# Design review: a minibinder against Fumarase D

The target was bacterial Fumarase D: MGNLTKDDELYREMCRVVGKVVLEMRDLGQEPKHIVIAGVLRTALANQRIQRSDLEKQAMETVIKALAS

The starting minibinder was: SPNYNIDEMVEAVKNGEAADVADFILENGPSAETLKTVAEKLSETALVVLLTAVVKEAPSEKAAEEVLTKLLGPENADDVKWWLEQADEYKADQ

All structures and outcomes here were computed rather than measured, so every effect on binding is a prediction.

## D78→E and D79→M

The first design changed neighbors in binder helix 6, where D78 grazed target R42 and D79 formed a salt bridge with it. It ranked about level with the start, which remained the current lead. E78 still only brushed R42, while M79 lay against it, so nonpolar contact may have compensated for the lost charge pair.

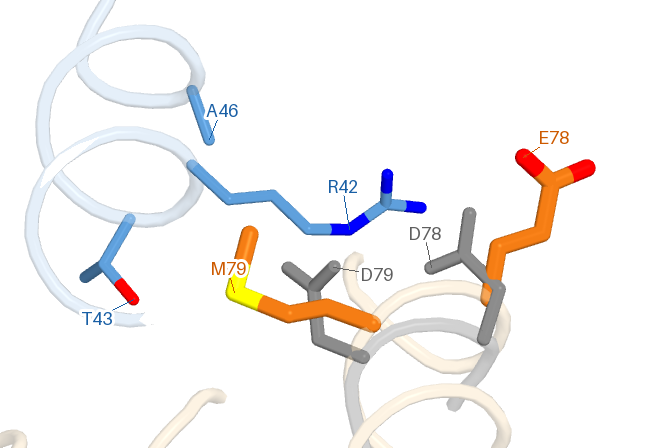
D78→E and D79→M, with old side chains in gray, new ones in orange, and target R42, T43 and A46 in blue. These views use one predicted model apiece and draw its polar contacts as dashes; the text counts only contacts that most of the models share.

## L26→H and D79→V

Binder L26, in helix 2, had no consistent target contact, whereas D79 paired with target R42. Replacing both was predicted to diminish binding, and neither change was kept. H26 stayed off the interface, and V79 only skimmed target R42, T43 and A46. The cost could have come from the lost salt bridge or from histidine disturbing the binder's fold.

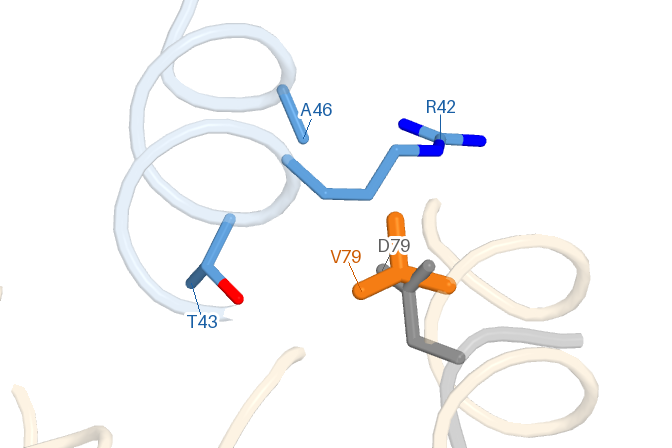
D79→V beside target R42, T43 and A46.

## E44→R and T52→F

In binder helix 4, E44 rested on target A44 and hydrogen-bonded to N47, while T52 lightly touched target Q30 and V36. This design ranked lower than the current lead. Binder R44 met target T43 and A44 but sat near the positive R52, and binder F52 reached target K33, I35 and V36. Charge repulsion was a plausible cause, though the bulky ring could also have contributed.

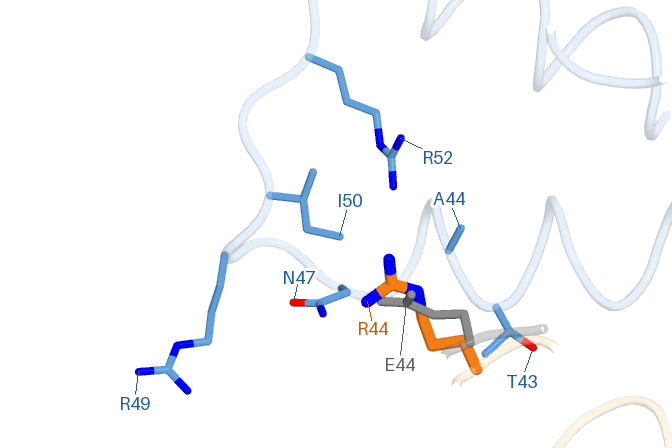
E44→R among target T43, A44, N47, R49, I50 and R52.

## D78→E

Binder D78, at the edge of target R42, was next replaced alone. Predicted binding was essentially unchanged, and the start stayed in place. Glutamate offered the same charge with more reach, but its contact with R42 remained marginal.

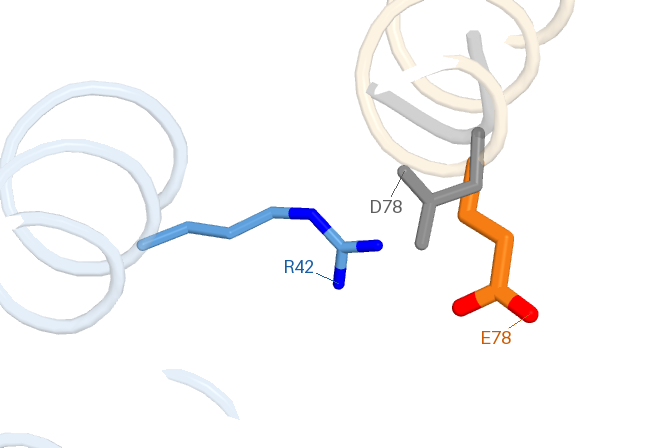
D78→E next to target R42.

## T45→Y and V49→F

Binder T45 hydrogen-bonded to target E24 and nestled against M25, L28 and V40. One turn along helix 4, V49 touched target L28 and Q30. The double replacement was expected to hurt binding and was dropped.

Y45 kept the threonine's partners, but F49 lost target L28 and the binder shifted, also separating its A46 from that leucine. The two rings probably needed more room than this face allowed, although their effects were not separated.

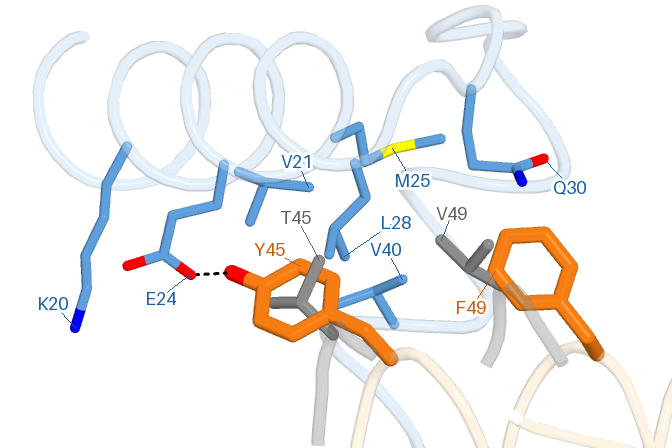
T45→Y and V49→F with target residues including E24, M25, L28, Q30 and V40.

## V48→G

Binder V48, in helix 4, sat against G39, V40 and T43 of a target helix. With glycine there, the design ranked better and became the current lead.

G48 itself scarcely reached target V40, but its surroundings changed. Binder W83 gained a hydrogen bond to target T43, and binder E44 exchanged its bond to target N47 for contact with I50 and a salt bridge to R52. Binder T45 lost target V40. Glycine usually costs helix stability, but removing the side chain may have let nearby residues settle more favorably against the target.

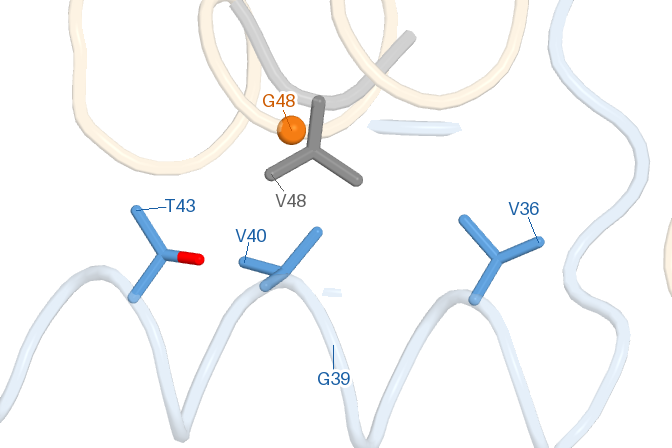
V48→G opposite target V36, G39, V40 and T43.

## G48→N

Binder G48, with its faint touch on target V40, was then changed to asparagine. The design ranked worse, so glycine stayed. N48 contacted target G39 and V40 and hydrogen-bonded to T43, but binder W83 lost its own bond to T43, and binder E44 left target I50 and R52 for N47. This resembled the valine arrangement, suggesting that a side chain here obstructed a better fit even while making contacts of its own.

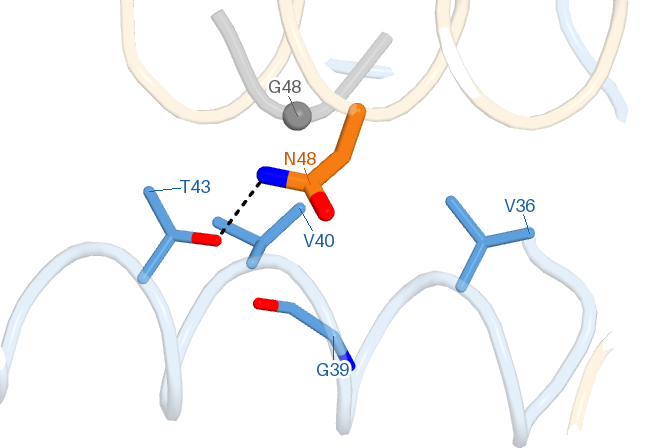
G48→N opposite target V36, G39, V40 and T43.

## W82→D and Q94→F

Binder W82, in helix 6, covered target I35, A38, G39 and R42, while the binder's terminal Q94 grazed target K33. The pair was predicted to diminish binding and was set aside.

D82 made no lasting contact, and F94 leaned on target I35. The binder moved, breaking the links from its D79 to target R42 and its W83 to target T43. Removing an aromatic ring from a largely nonpolar patch seemed the likelier cause, though it was not tested alone.

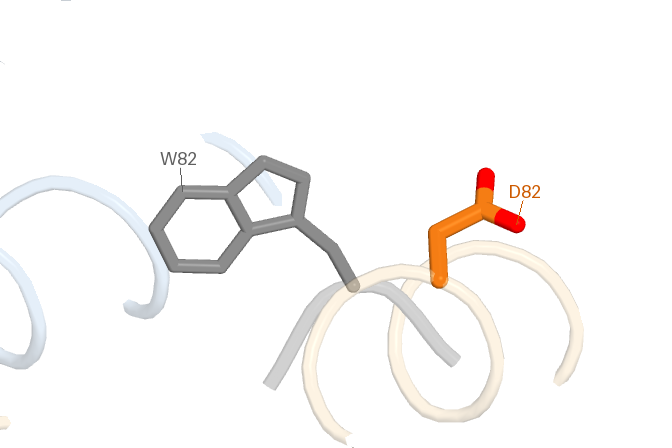
W82→D, with the old binder overlaid on the new pose and no target residue near enough to draw.

## V49→F

Binder V49, in contact with target L28 and Q30, was now replaced by itself. The design ranked far lower than the current lead. F49 spread across target M25, L28, Q30 and V36, but along binder helix 4, E44, T45 and A46 lost target I50, M25 and L28, respectively. The ring probably acted as a wedge where valine had let the helix lie snugly.

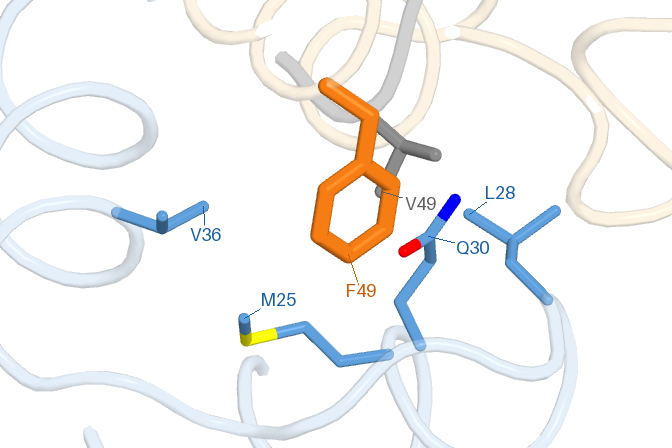
V49→F among target M25, L28, Q30 and V36.

## K14→Y and E44→R

Binder K14, in helix 1, brushed target D27 and L28, while binder E44 touched target A44 and I50 and paired with R52. These replacements were expected to hurt binding, and neither was retained. Y14 settled on target L28, and R44 kept the nonpolar contacts without the salt bridge. Arginine again looked poorly suited to the area around target R52, but again it had a companion replacement.

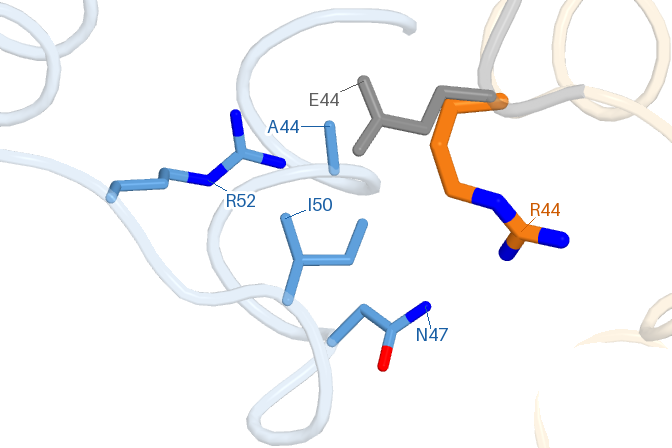
E44→R near target A44, N47, I50 and R52.

## E44→G and T45→I

Binder E44 engaged target A44, I50 and R52, and its neighbor T45 hydrogen-bonded to target E24 while touching M25 and L28. The design ranked worse than the current lead.

G44 retained only glancing contacts. I45 lay against target V21, E24 and V40 with no hydrogen bond, and binder A46 lost target L28. Threonine's small size and hydroxyl may both have suited this site, although the missing glutamate could have shared the blame.

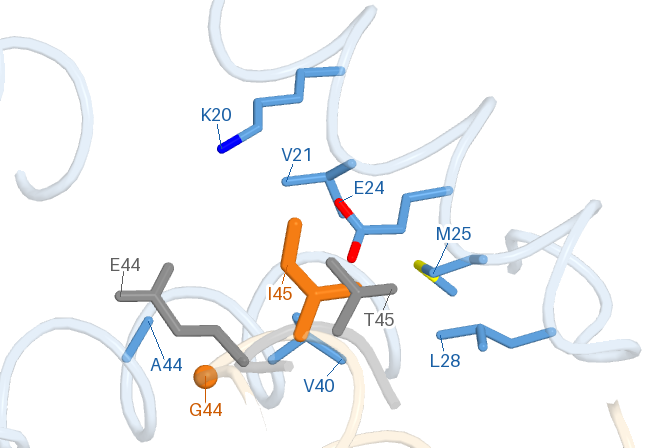
E44→G and T45→I with target residues including V21, E24, M25, L28, V40 and A44.

## K14→R and W82→F

Binder K14 lay at the fringe of target D27 and L28, and binder W82 rested on target I35, A38, G39 and R42. Together, the replacements were predicted to boost binding, and both joined G48 in the current lead.

R14 hardly touched target L28. F82 kept the tryptophan's partners and added target A68, while binder W83 gained target V40 and binder A46 lost target L28. A better fit for the smaller ring was plausible, but the pairing left the credit uncertain.

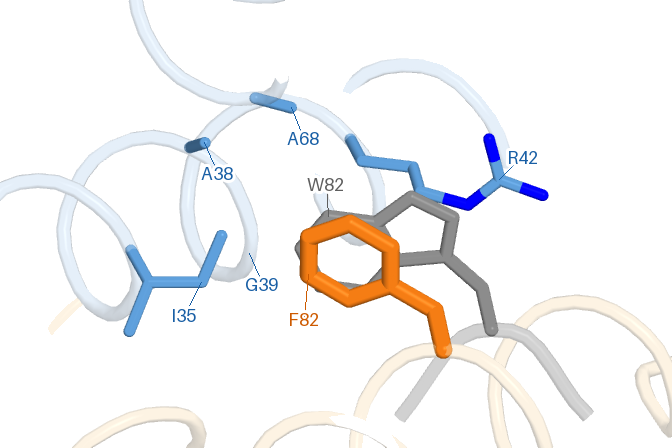
W82→F against target I35, A38, G39, R42 and A68.

## D79→V and Y90→L

In binder helix 6, D79 held the salt bridge to target R42, and Y90 lay on target I35 and V36. This design ranked higher and became the current lead.

V79 rested on target T43, and L90 kept target I35. Binder D78 took over the bridge to R42, binder E89 gained a hydrogen bond to target H34, and binder A46 regained target L28. The handover of R42 may explain why valine was acceptable here, since no substitute bridge to R42 had formed when it accompanied L26→H. Neither replacement could be credited alone.

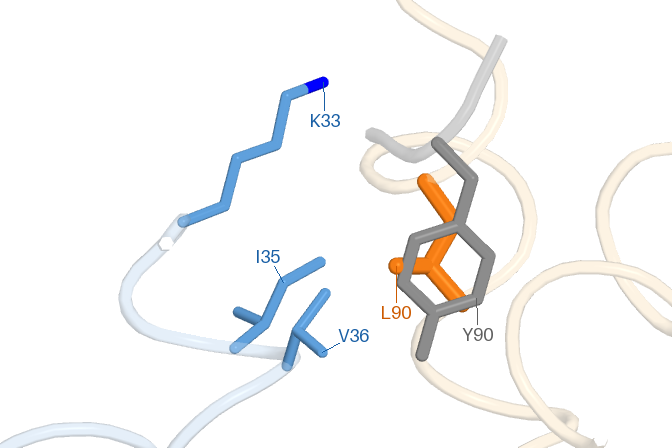
Y90→L beside target K33, I35 and V36.

## R14→K and E44→Y

Binder R14 skimmed target L28, while binder E44 still contacted target A44, I50 and R52. The ranking hardly moved, and the current lead was retained. K14 stayed peripheral, Y44 kept only target A44, and binder S43 gained a hydrogen bond to target E24. Either that bond compensated, or the bridge to target R52 was worth little in this background.

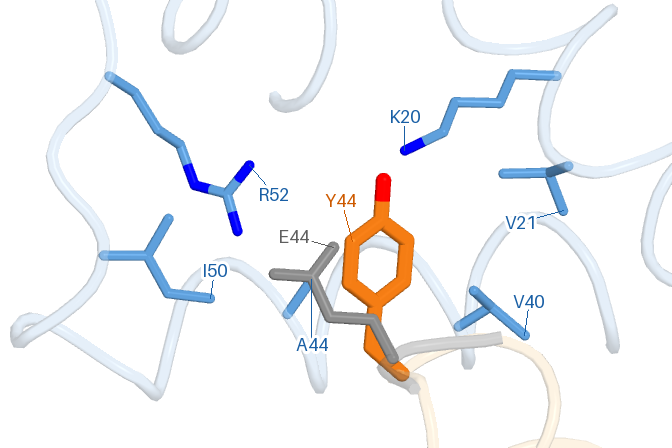
E44→Y with target residues including V40, A44, I50 and R52.

## F82→W and E89→Q

In the current lead, F82 touched target A38, G39, R42 and A68, and binder E89 hydrogen-bonded to target H34 while resting on I35. The replacements were expected to neither help nor hurt binding appreciably and were not adopted.

W82 traded target A68 for I35, Q89 kept I35 without the hydrogen bond, and binder D78 lost its bridge to target R42. Either aromatic residue apparently served at position 82, which cautioned against attributing the earlier gain to phenylalanine alone.

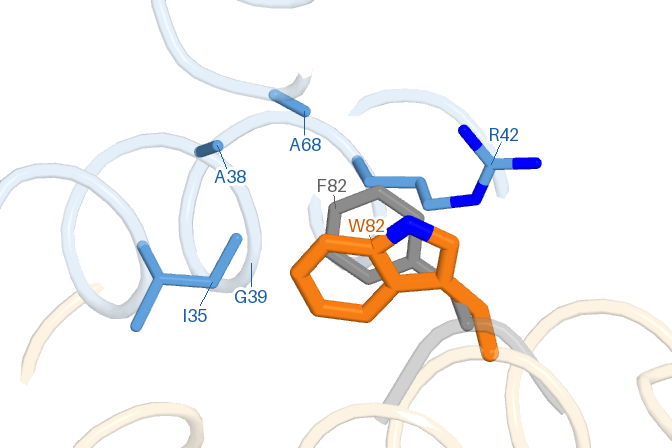
F82→W against target I35, A38, G39, R42 and A68.

## E17→D and E89→V

Binder E17, in helix 2, had no regular target partner, whereas E89 engaged target H34 and I35. The design ranked alongside the current lead without displacing it. D17 remained outside the interface, and V89 only grazed I35. The bond to H34 again seemed dispensable, perhaps because water could satisfy the same groups.

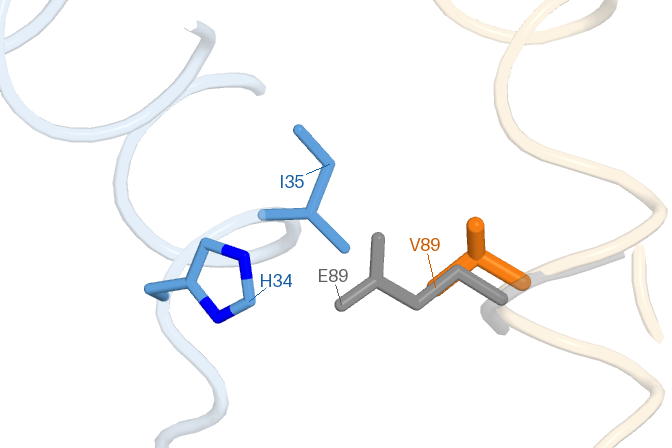
E89→V next to target H34 and I35.

## R14→E and E44→G

This design reversed the charge of binder R14, which brushed target L28, and removed the binder E44 side chain from target A44, I50 and R52. Predicted binding stayed about the same, and neither change was kept. E14 still just reached target L28, and G44 faintly touched target V40. Neither original side chain appeared essential in this background.

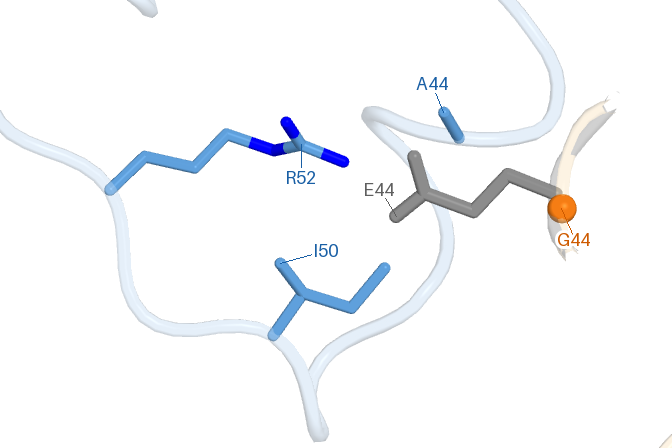
E44→G near target A44, I50 and R52.

## E44→G and E75→D

Binder E44, the partner of target A44, I50 and R52, was replaced along with E75, a binder loop residue without stable target contacts. The design ranked roughly even with the current lead, which stood.

Neither new residue engaged the target, while binder T45 and L51 picked up target V40 and T43, respectively. The repeated tolerance of G44 pointed toward T45→I as the cause of the earlier decline, although the background had since changed.

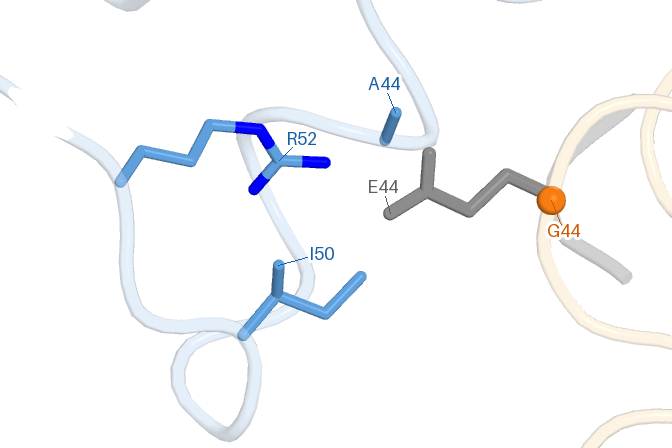
E44→G with target A44, I50 and R52.

## The design carrying K14→R, V48→G, D79→V, W82→F and Y90→L

The best design overall ranked far better than the start, and its interface was predicted with confidence.

Its sequence was: SPNYNIDEMVEAVRNGEAADVADFILENGPSAETLKTVAEKLSETALGVLLTAVVKEAPSEKAAEEVLTKLLGPENADVVKFWLEQADELKADQ

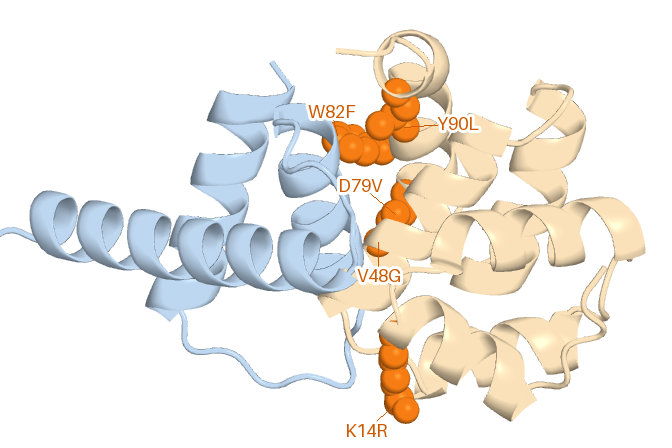
The whole final complex, with the target in pale blue, the binder in pale orange and side chains that differ from the start as orange spheres.

## What the predictions favored

Binder helices 4 and 6 carried the interface. On helix 4, the predictions favored small residues: T45 hydrogen-bonding to target E24, A46 and V49 against target L28, and glycine at 48 facing the target helix around V40. Single replacements gave the clearest evidence, with glycine preferred over valine or asparagine at 48, and valine strongly preferred over phenylalanine at 49.

On helix 6, they favored an aromatic residue at 82 over target A38, G39 and R42, beside a W83 that hydrogen-bonded to target T43. The aliphatic binder residues V79 and L90 were favored as a pair, meeting target T43 and I35. The polar links from binder E44, D78 and E89 to target R52, R42 and H34, respectively, looked optional in the final background, as did the charge at binder position 14.

The predictions argued most firmly against added bulk at binder positions 48 and 49. On the weaker evidence of paired replacements, they also discouraged tyrosine or isoleucine at 45, aspartate at 82, and arginine at 44 near target R52.